# Substitutions in a minibinder against the HDG8 START domain

The starting design is a helical minibinder of 73 residues that lays its second and third helices against the START domain of HDG8, a homeobox-leucine zipper protein from Arabidopsis thaliana. All structures and outcomes here are computed predictions, untested by experiment.

Target sequence: AETDMSLLSEIAASAVEELKRLFLAEEQFWVKSCIDETYVIDTESYERFSHAVKHFSSTTAHVESSKAVTVVHVEAINLIQMFLDPEKWKELFPTIVNKANTIHVLGSGLPIRGNCNVLQVMWEQLHILSPLVPAREFMVVRCCQEIEKGIWIIADVSHRANFDFGNAACYKRPSGCLIQALPDAHSKVMWIEHVEVDHKLDTHKIYRDLLSGGSGYGAKRWIVTLERMCERMAL

Starting design: GKKDVTVEEVKKQFNTDDPDEILAAFLIFLSVKATKKKGLDIEKYGKGISMFLNEQFGVDLDKLKKIFNYFLN

The binder's helices cover a largely nonpolar target loop, Ile128 to Leu132, and a helical patch formed by Ile206, Tyr207 and Leu210. Helix 3 also reaches a more polar area around target Thr95, Arg221 and Arg228. Throughout, residues numbered 95 or higher are the target's, and the rest are the binder's. Each step modifies the best design so far, called the parent sequence.

## Step 1: T16P, T35L, K38N and F71Y

In binder helix 2, Lys38 hydrogen-bonds to the backbone of target Pro131, and Thr35 grazes the same proline. Thr16, in a loop, and Phe71, in helix 4, make no lasting contact. Predicted affinity after the four substitutions is reduced.

The variant cannot be placed reliably on the target. Asparagine may be too short to keep the lysine's hydrogen bond, but any of the changes could contribute.

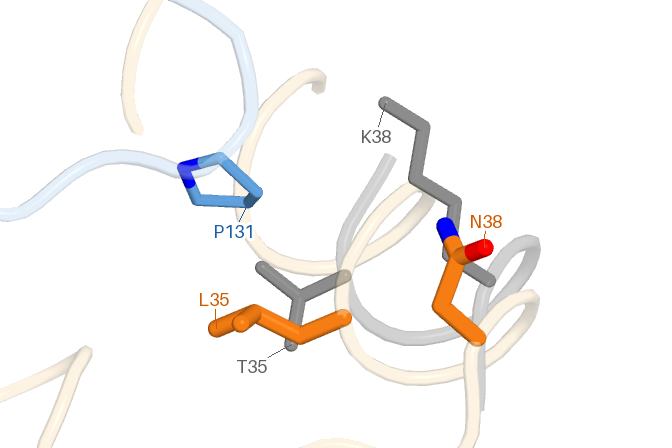
T35L and K38N beside target Pro131, with old side chains in gray, new ones in orange and target residues in blue. Dashes in these pictures mark polar contacts in a single prediction; some don't hold up in repeat predictions, and the text doesn't count them.

## Step 2: T35L

Here Thr35, at the edge of target Pro131, changes alone. With T35L in place, the binder is predicted to underperform the parent sequence.

Again no dependable binding arrangement emerges, so contacts cannot explain the loss. Leucine here is enough to hurt the prediction, although that does not clear the other substitutions of step 1.

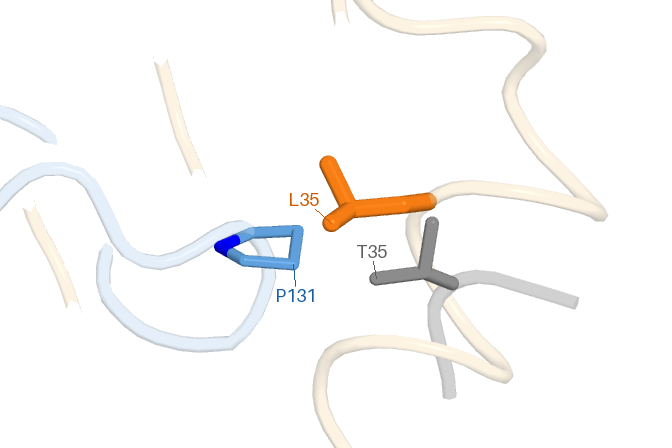
T35L next to target Pro131.

## Step 3: M51D

Met51, in helix 3, lightly touches target Thr95 and Arg228. The M51D variant's modelled binding is on par with that of the parent sequence, which is retained.

An aspartate might be expected to pair with Arg228, but the binder sits differently and Asp51 finds no steady partner. Similar outcomes can conceal different interfaces.

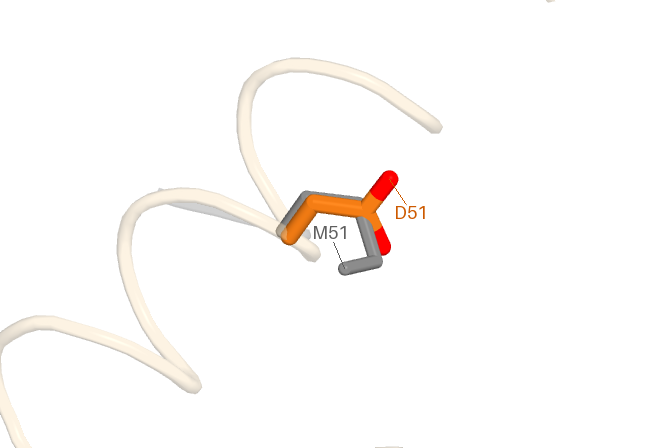
M51D, with the old binder overlaid on the new pose and no target residue near enough to draw.

## Step 4: G48M, F52S and Q56N

On helix 3, Gly48 brushes target Ile128 and Leu129, while Phe52 nestles against Ile128, Leu210, Gly216 and Arg221. Binder Gln56 rests on Ser215 and makes backbone-mediated hydrogen bonds with Gly216 and Lys220. If these substitutions go ahead, the parent sequence is expected to be matched as a binder.

The binder repositions, with Asn56 against target Leu129 and neither Met48 nor Ser52 engaged. This therefore says little about the phenyl ring's worth in the original arrangement. The variant is not kept.

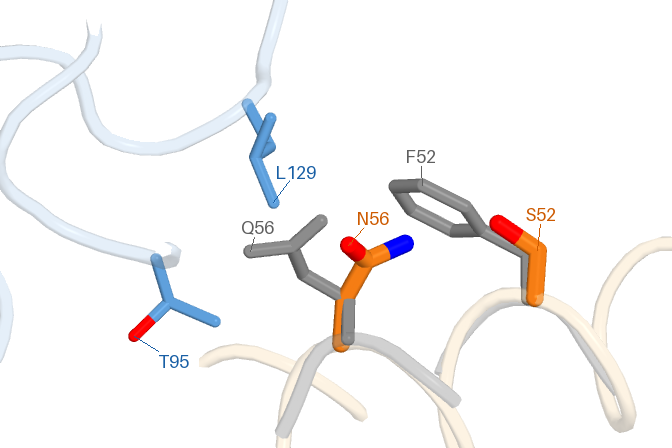
Q56N and F52S with target Thr95 and Leu129, the old binder overlaid on the new pose.

## Step 5: Y45E, G48S, F52V and Q56T

The same three positions change along with Tyr45, which lies across target Leu129, Ser130 and Pro131. The computed call on this set: no real difference, so the parent sequence stays.

The binder again shifts. Thr56 meets target Thr95, while Glu45, Ser48 and Val52 have no persistent contact. Removing the aromatic rings plausibly loosens the original seating.

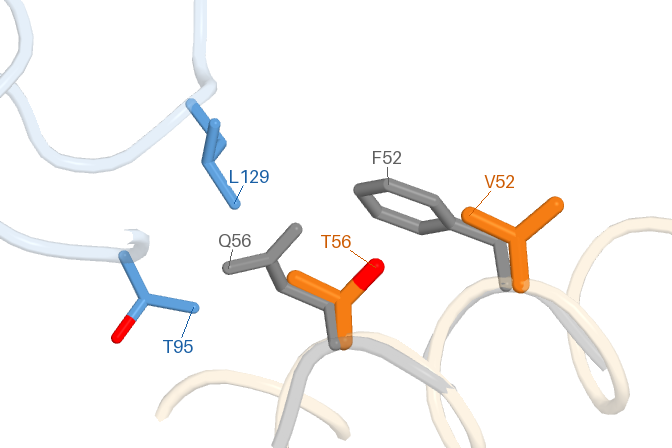
Q56T and F52V with target Thr95 and Leu129, the old binder superimposed on the new pose.

## Step 6: E55T

Glu55, in helix 3, hydrogen-bonds to target Thr95 and forms salt bridges with Arg221 and Arg228. Introduced into the parent sequence, E55T produces essentially no net change in predicted binding and is not adopted.

Thr55 sits against target Val224 and Thr225 instead. Among other adjustments, binder Leu30 gains contact with Leu132, and Asn54 gains a backbone hydrogen bond with Arg228. These may offset the lost charge pairs.

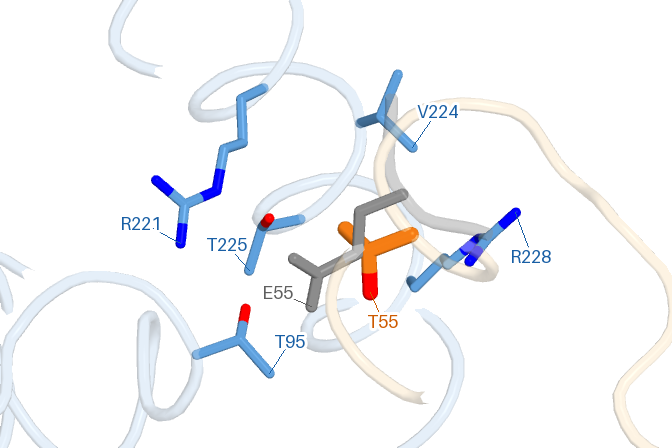
E55T among target Thr95, Arg221, Val224, Thr225 and Arg228.

## Step 7: A34W, K38V and F52Y

Ala34, in helix 2, fits against target Pro131 and Leu132. Binder Lys38 bonds to that loop's backbone, and Phe52 spans Ile128, Leu210, Gly216 and Arg221. Modelled affinity after these substitutions is reduced.

No trustworthy placement is found. Tryptophan may be too large for the alanine's space, and valine cannot donate a side-chain hydrogen bond, but neither effect is isolated.

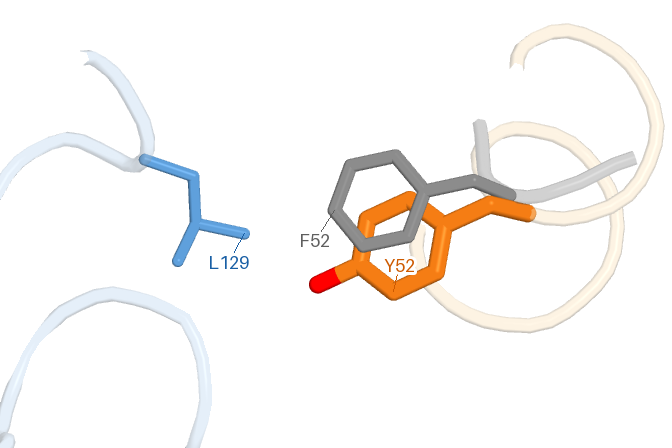
F52Y with target Leu129, the old binder overlaid on the new pose.

## Step 8: L27W, K38Y, G48M and F57I

Binder Leu27 lies against target Ile206 and Tyr207, and Phe57 against Leu210, while Lys38 and Gly48 face the Ile128 loop. With all four replaced, the binder is predicted to underperform the parent sequence.

Its position becomes uncertain. Three of the substitutions add bulk, so crowding is a reasonable guess, though no single culprit can be named.

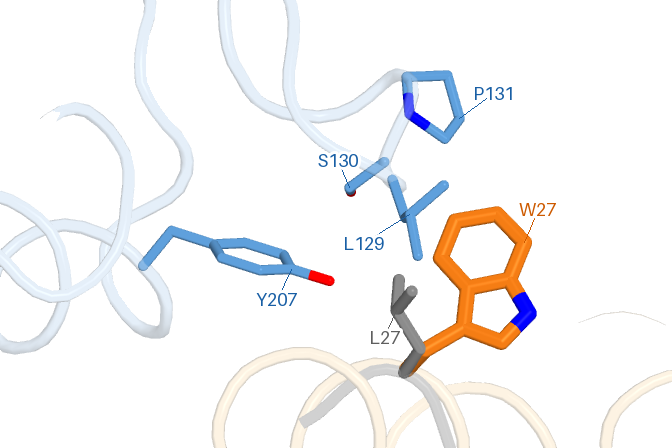
L27W with target Leu129, Ser130, Pro131 and Tyr207, the old binder superimposed on the new pose.

## Step 9: M51V

Met51, with its slight reach to target Thr95 and Arg228, now becomes a short, branched residue. The M51V variant's computed binding is about level with that of the parent sequence, which stands.

Like aspartate, valine makes no stable contact, and the binder settles differently. Side-chain length here may help preserve the original orientation.

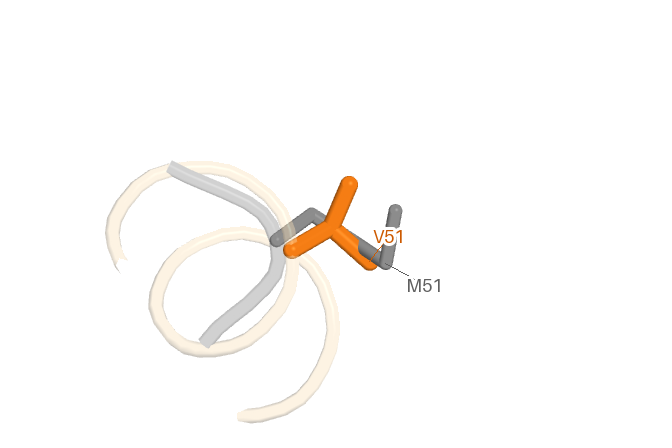
M51V, with the old binder overlaid on the new pose and no target residue within drawing range.

## Step 10: I49M

Ile49, in helix 3, presses against target Tyr207. If I49M goes ahead, the parent sequence is expected to remain the better binder.

The variant has no well-defined placement. Both residues are nonpolar, so the longer, more flexible shape of methionine may be the difficulty.

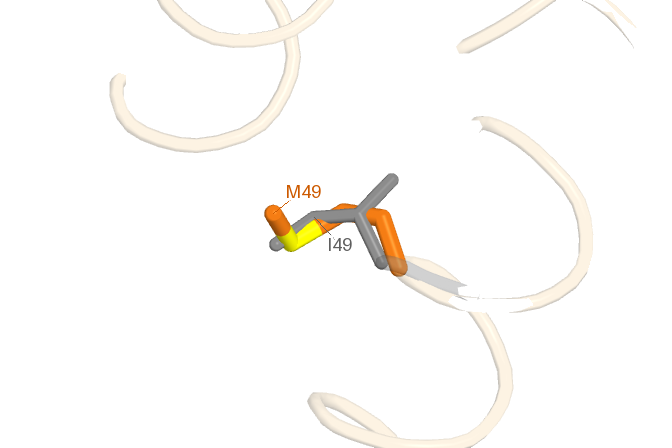
I49M, with the old binder laid over the new pose and no target residue close enough to show.

## Step 11: S31L, E55S and Q56N

Ser31, in helix 2, skims target Pro131 and Leu132, while Glu55 and Gln56 supply the polar links of helix 3. The predicted call on this trio: no appreciable difference, and it is set aside.

The binder adopts another orientation, in which Asn56 just reaches target Thr95 and the other two new residues are unengaged. These contacts do not explain why the prediction holds level.

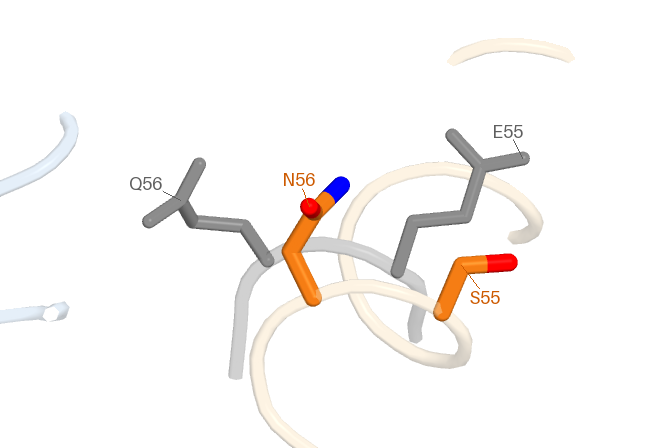
E55S and Q56N, with the old binder overlaid on the new pose and no target residue near enough to draw.

## Step 12: I49L

Ile49, against target Tyr207, is exchanged for its isomer. Introduced into the parent sequence, I49L produces a slight gain in predicted binding and is carried forward.

Leu49 itself only grazes Leu129 and Tyr207. Elsewhere, binder Leu27 gains a backbone hydrogen bond with Tyr207, Gln56 moves from Ser215 and Gly216 to Arg221, and Glu55 loses its salt bridge to Arg221. The small benefit may come from this resettling.

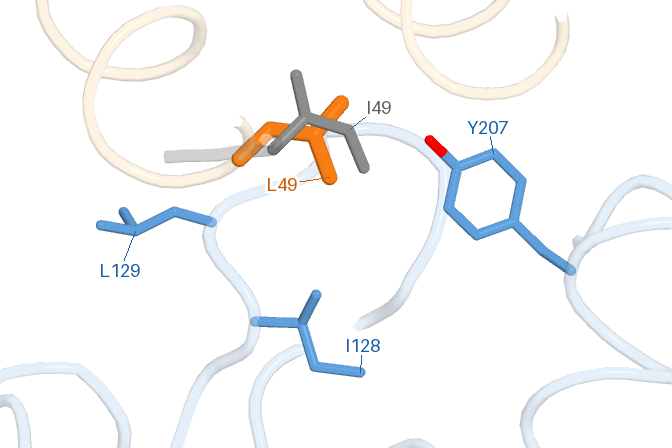
I49L beside target Ile128, Leu129 and Tyr207.

## Step 13: L30R

In the new parent sequence, Leu30 of helix 2 leans on target His204 and Tyr207. Predicted affinity after L30R is sharply reduced.

No reliable complex is obtained. A likely reason is that arginine brings a charge into a largely nonpolar contact, where shedding its surrounding water is costly.

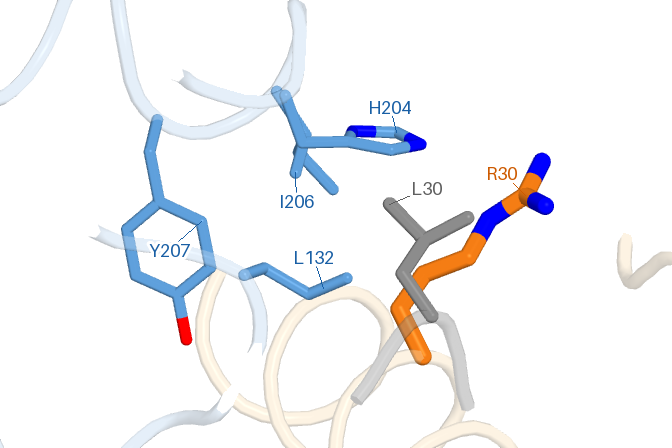
L30R among target Leu132, His204, Ile206 and Tyr207.

## Step 14: F26Q, L27I, S31D and T35I

All four sit on helix 2. Phe26 contacts target Ile206, and Leu27 contacts Ile206 and Tyr207. Ser31 lightly touches Ser130, Pro131, Leu132 and Tyr207, while Thr35 brushes Pro131. With these substitutions in place, the binder is predicted to outperform the parent sequence by a wide margin, and replaces it.

Asp31 hydrogen-bonds to target Ser130 and Tyr207, linking the loop and the helical patch; a carboxylate suits such hydroxyl-bearing partners. Ile35 packs against Pro131, Ile27 keeps the leucine's packing partners, and Gln26 loosens from Ile206. The aspartate bridge is an attractive explanation, but the credit belongs to the set. Isoleucine shares threonine's β-branching, which might distinguish it from the leucine of step 2, although the surrounding sequence also differs.

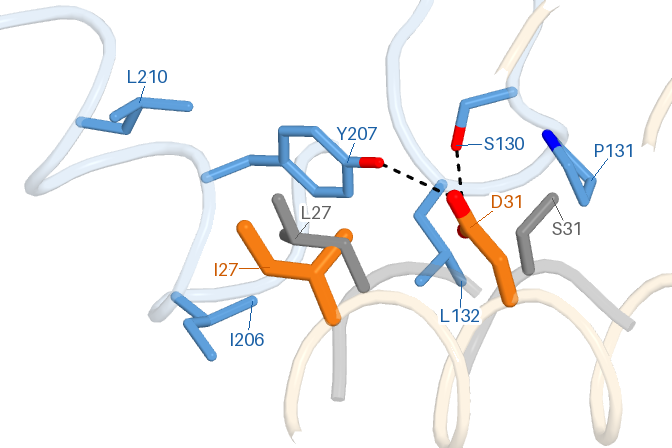
S31D and L27I with target Ser130, Pro131, Leu132, Ile206, Tyr207 and Leu210.

## Step 15: V7I, L49I and M51K

Val7, in helix 1, has no regular target contact. Leu49 grazes target Leu129 and Tyr207, and Met51 grazes Thr95. This variant's modelled binding is slightly stronger than that of the parent sequence, so all three substitutions are kept.

Lys51 lies against Thr95, Ile7 stays off the interface, and the restored Ile49 makes much the same light contacts as leucine. Binder Glu55 trades packing on Val224 for Arg228. Lysine's long side chain may help, though it is not tested alone.

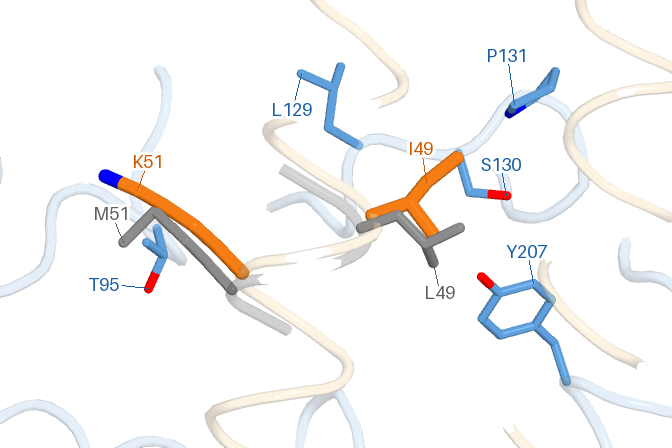
L49I and M51K with target Thr95, Leu129, Ser130, Pro131 and Tyr207.

## Step 16: Q56T

Gln56 now rests against target Arg221. If Q56T goes ahead, the parent sequence is expected to be narrowly outperformed, and the substitution is accepted.

Thr56 only brushes Ser215, but binder Glu55 recovers its salt bridge with Arg221 while losing packing on Arg228. The shorter side chain may leave room for that charge pair.

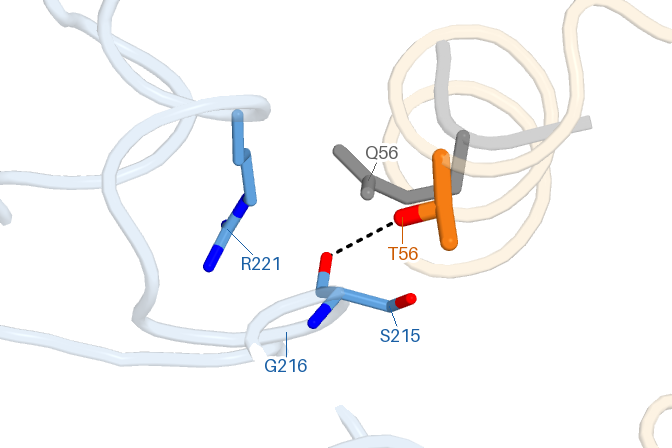
Q56T near target Ser215, Gly216 and Arg221.

## What this target wants from a binder

The best design comes from step 16: GKKDVTIEEVKKQFNTDDPDEILAAQIIFLDVKAIKKKGLDIEKYGKGISKFLNETFGVDLDKLKKIFNYFLN

It carries V7I, F26Q, L27I, S31D, T35I, M51K and Q56T. It is predicted to bind far better than the start, with moderate confidence in the modelled interface.

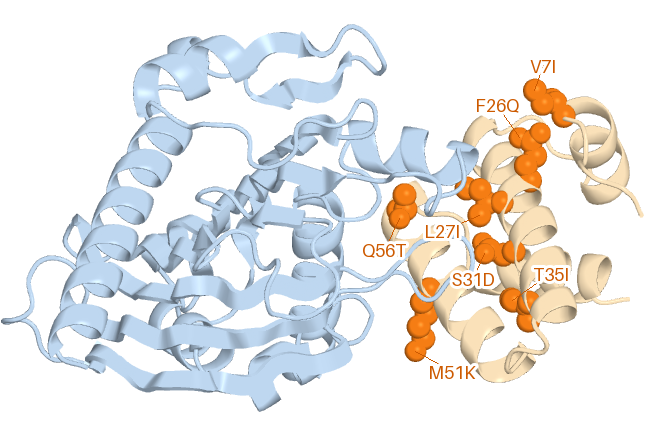
The final complex, with the target in pale blue, the binder in pale orange and side chains that differ from the start as orange spheres.

On binder helix 2, the predictions favor nonpolar side chains surrounding a hydrogen-bond acceptor. Leu23, Ile27 and Leu30 cover target Ile206, and Asp31 bridges Ser130 and Tyr207. Small Ala34 and branched Ile35 meet Pro131, joined by Leu40 from the following loop.

On helix 3, the favored arrangement has aromatic rings at Tyr45, along target Leu129 to Pro131, at Phe52, between Ile128, Tyr207, Gly216 and Arg221, and at Phe57, on Leu210. Position 49 takes isoleucine or leucine. Polar residues complete the interface, with Lys51 on Thr95, Asn54 bonding to Arg228, and Glu55 engaging Thr95 and Arg221 beside a short Thr56.

The predictions disfavor arginine at binder position 30, methionine at 49 and, at least in the starting design, leucine at 35. Combinations placing tryptophan at 27 or 34 also fare worse, which suggests that this surface rewards closely fitting side chains over added bulk.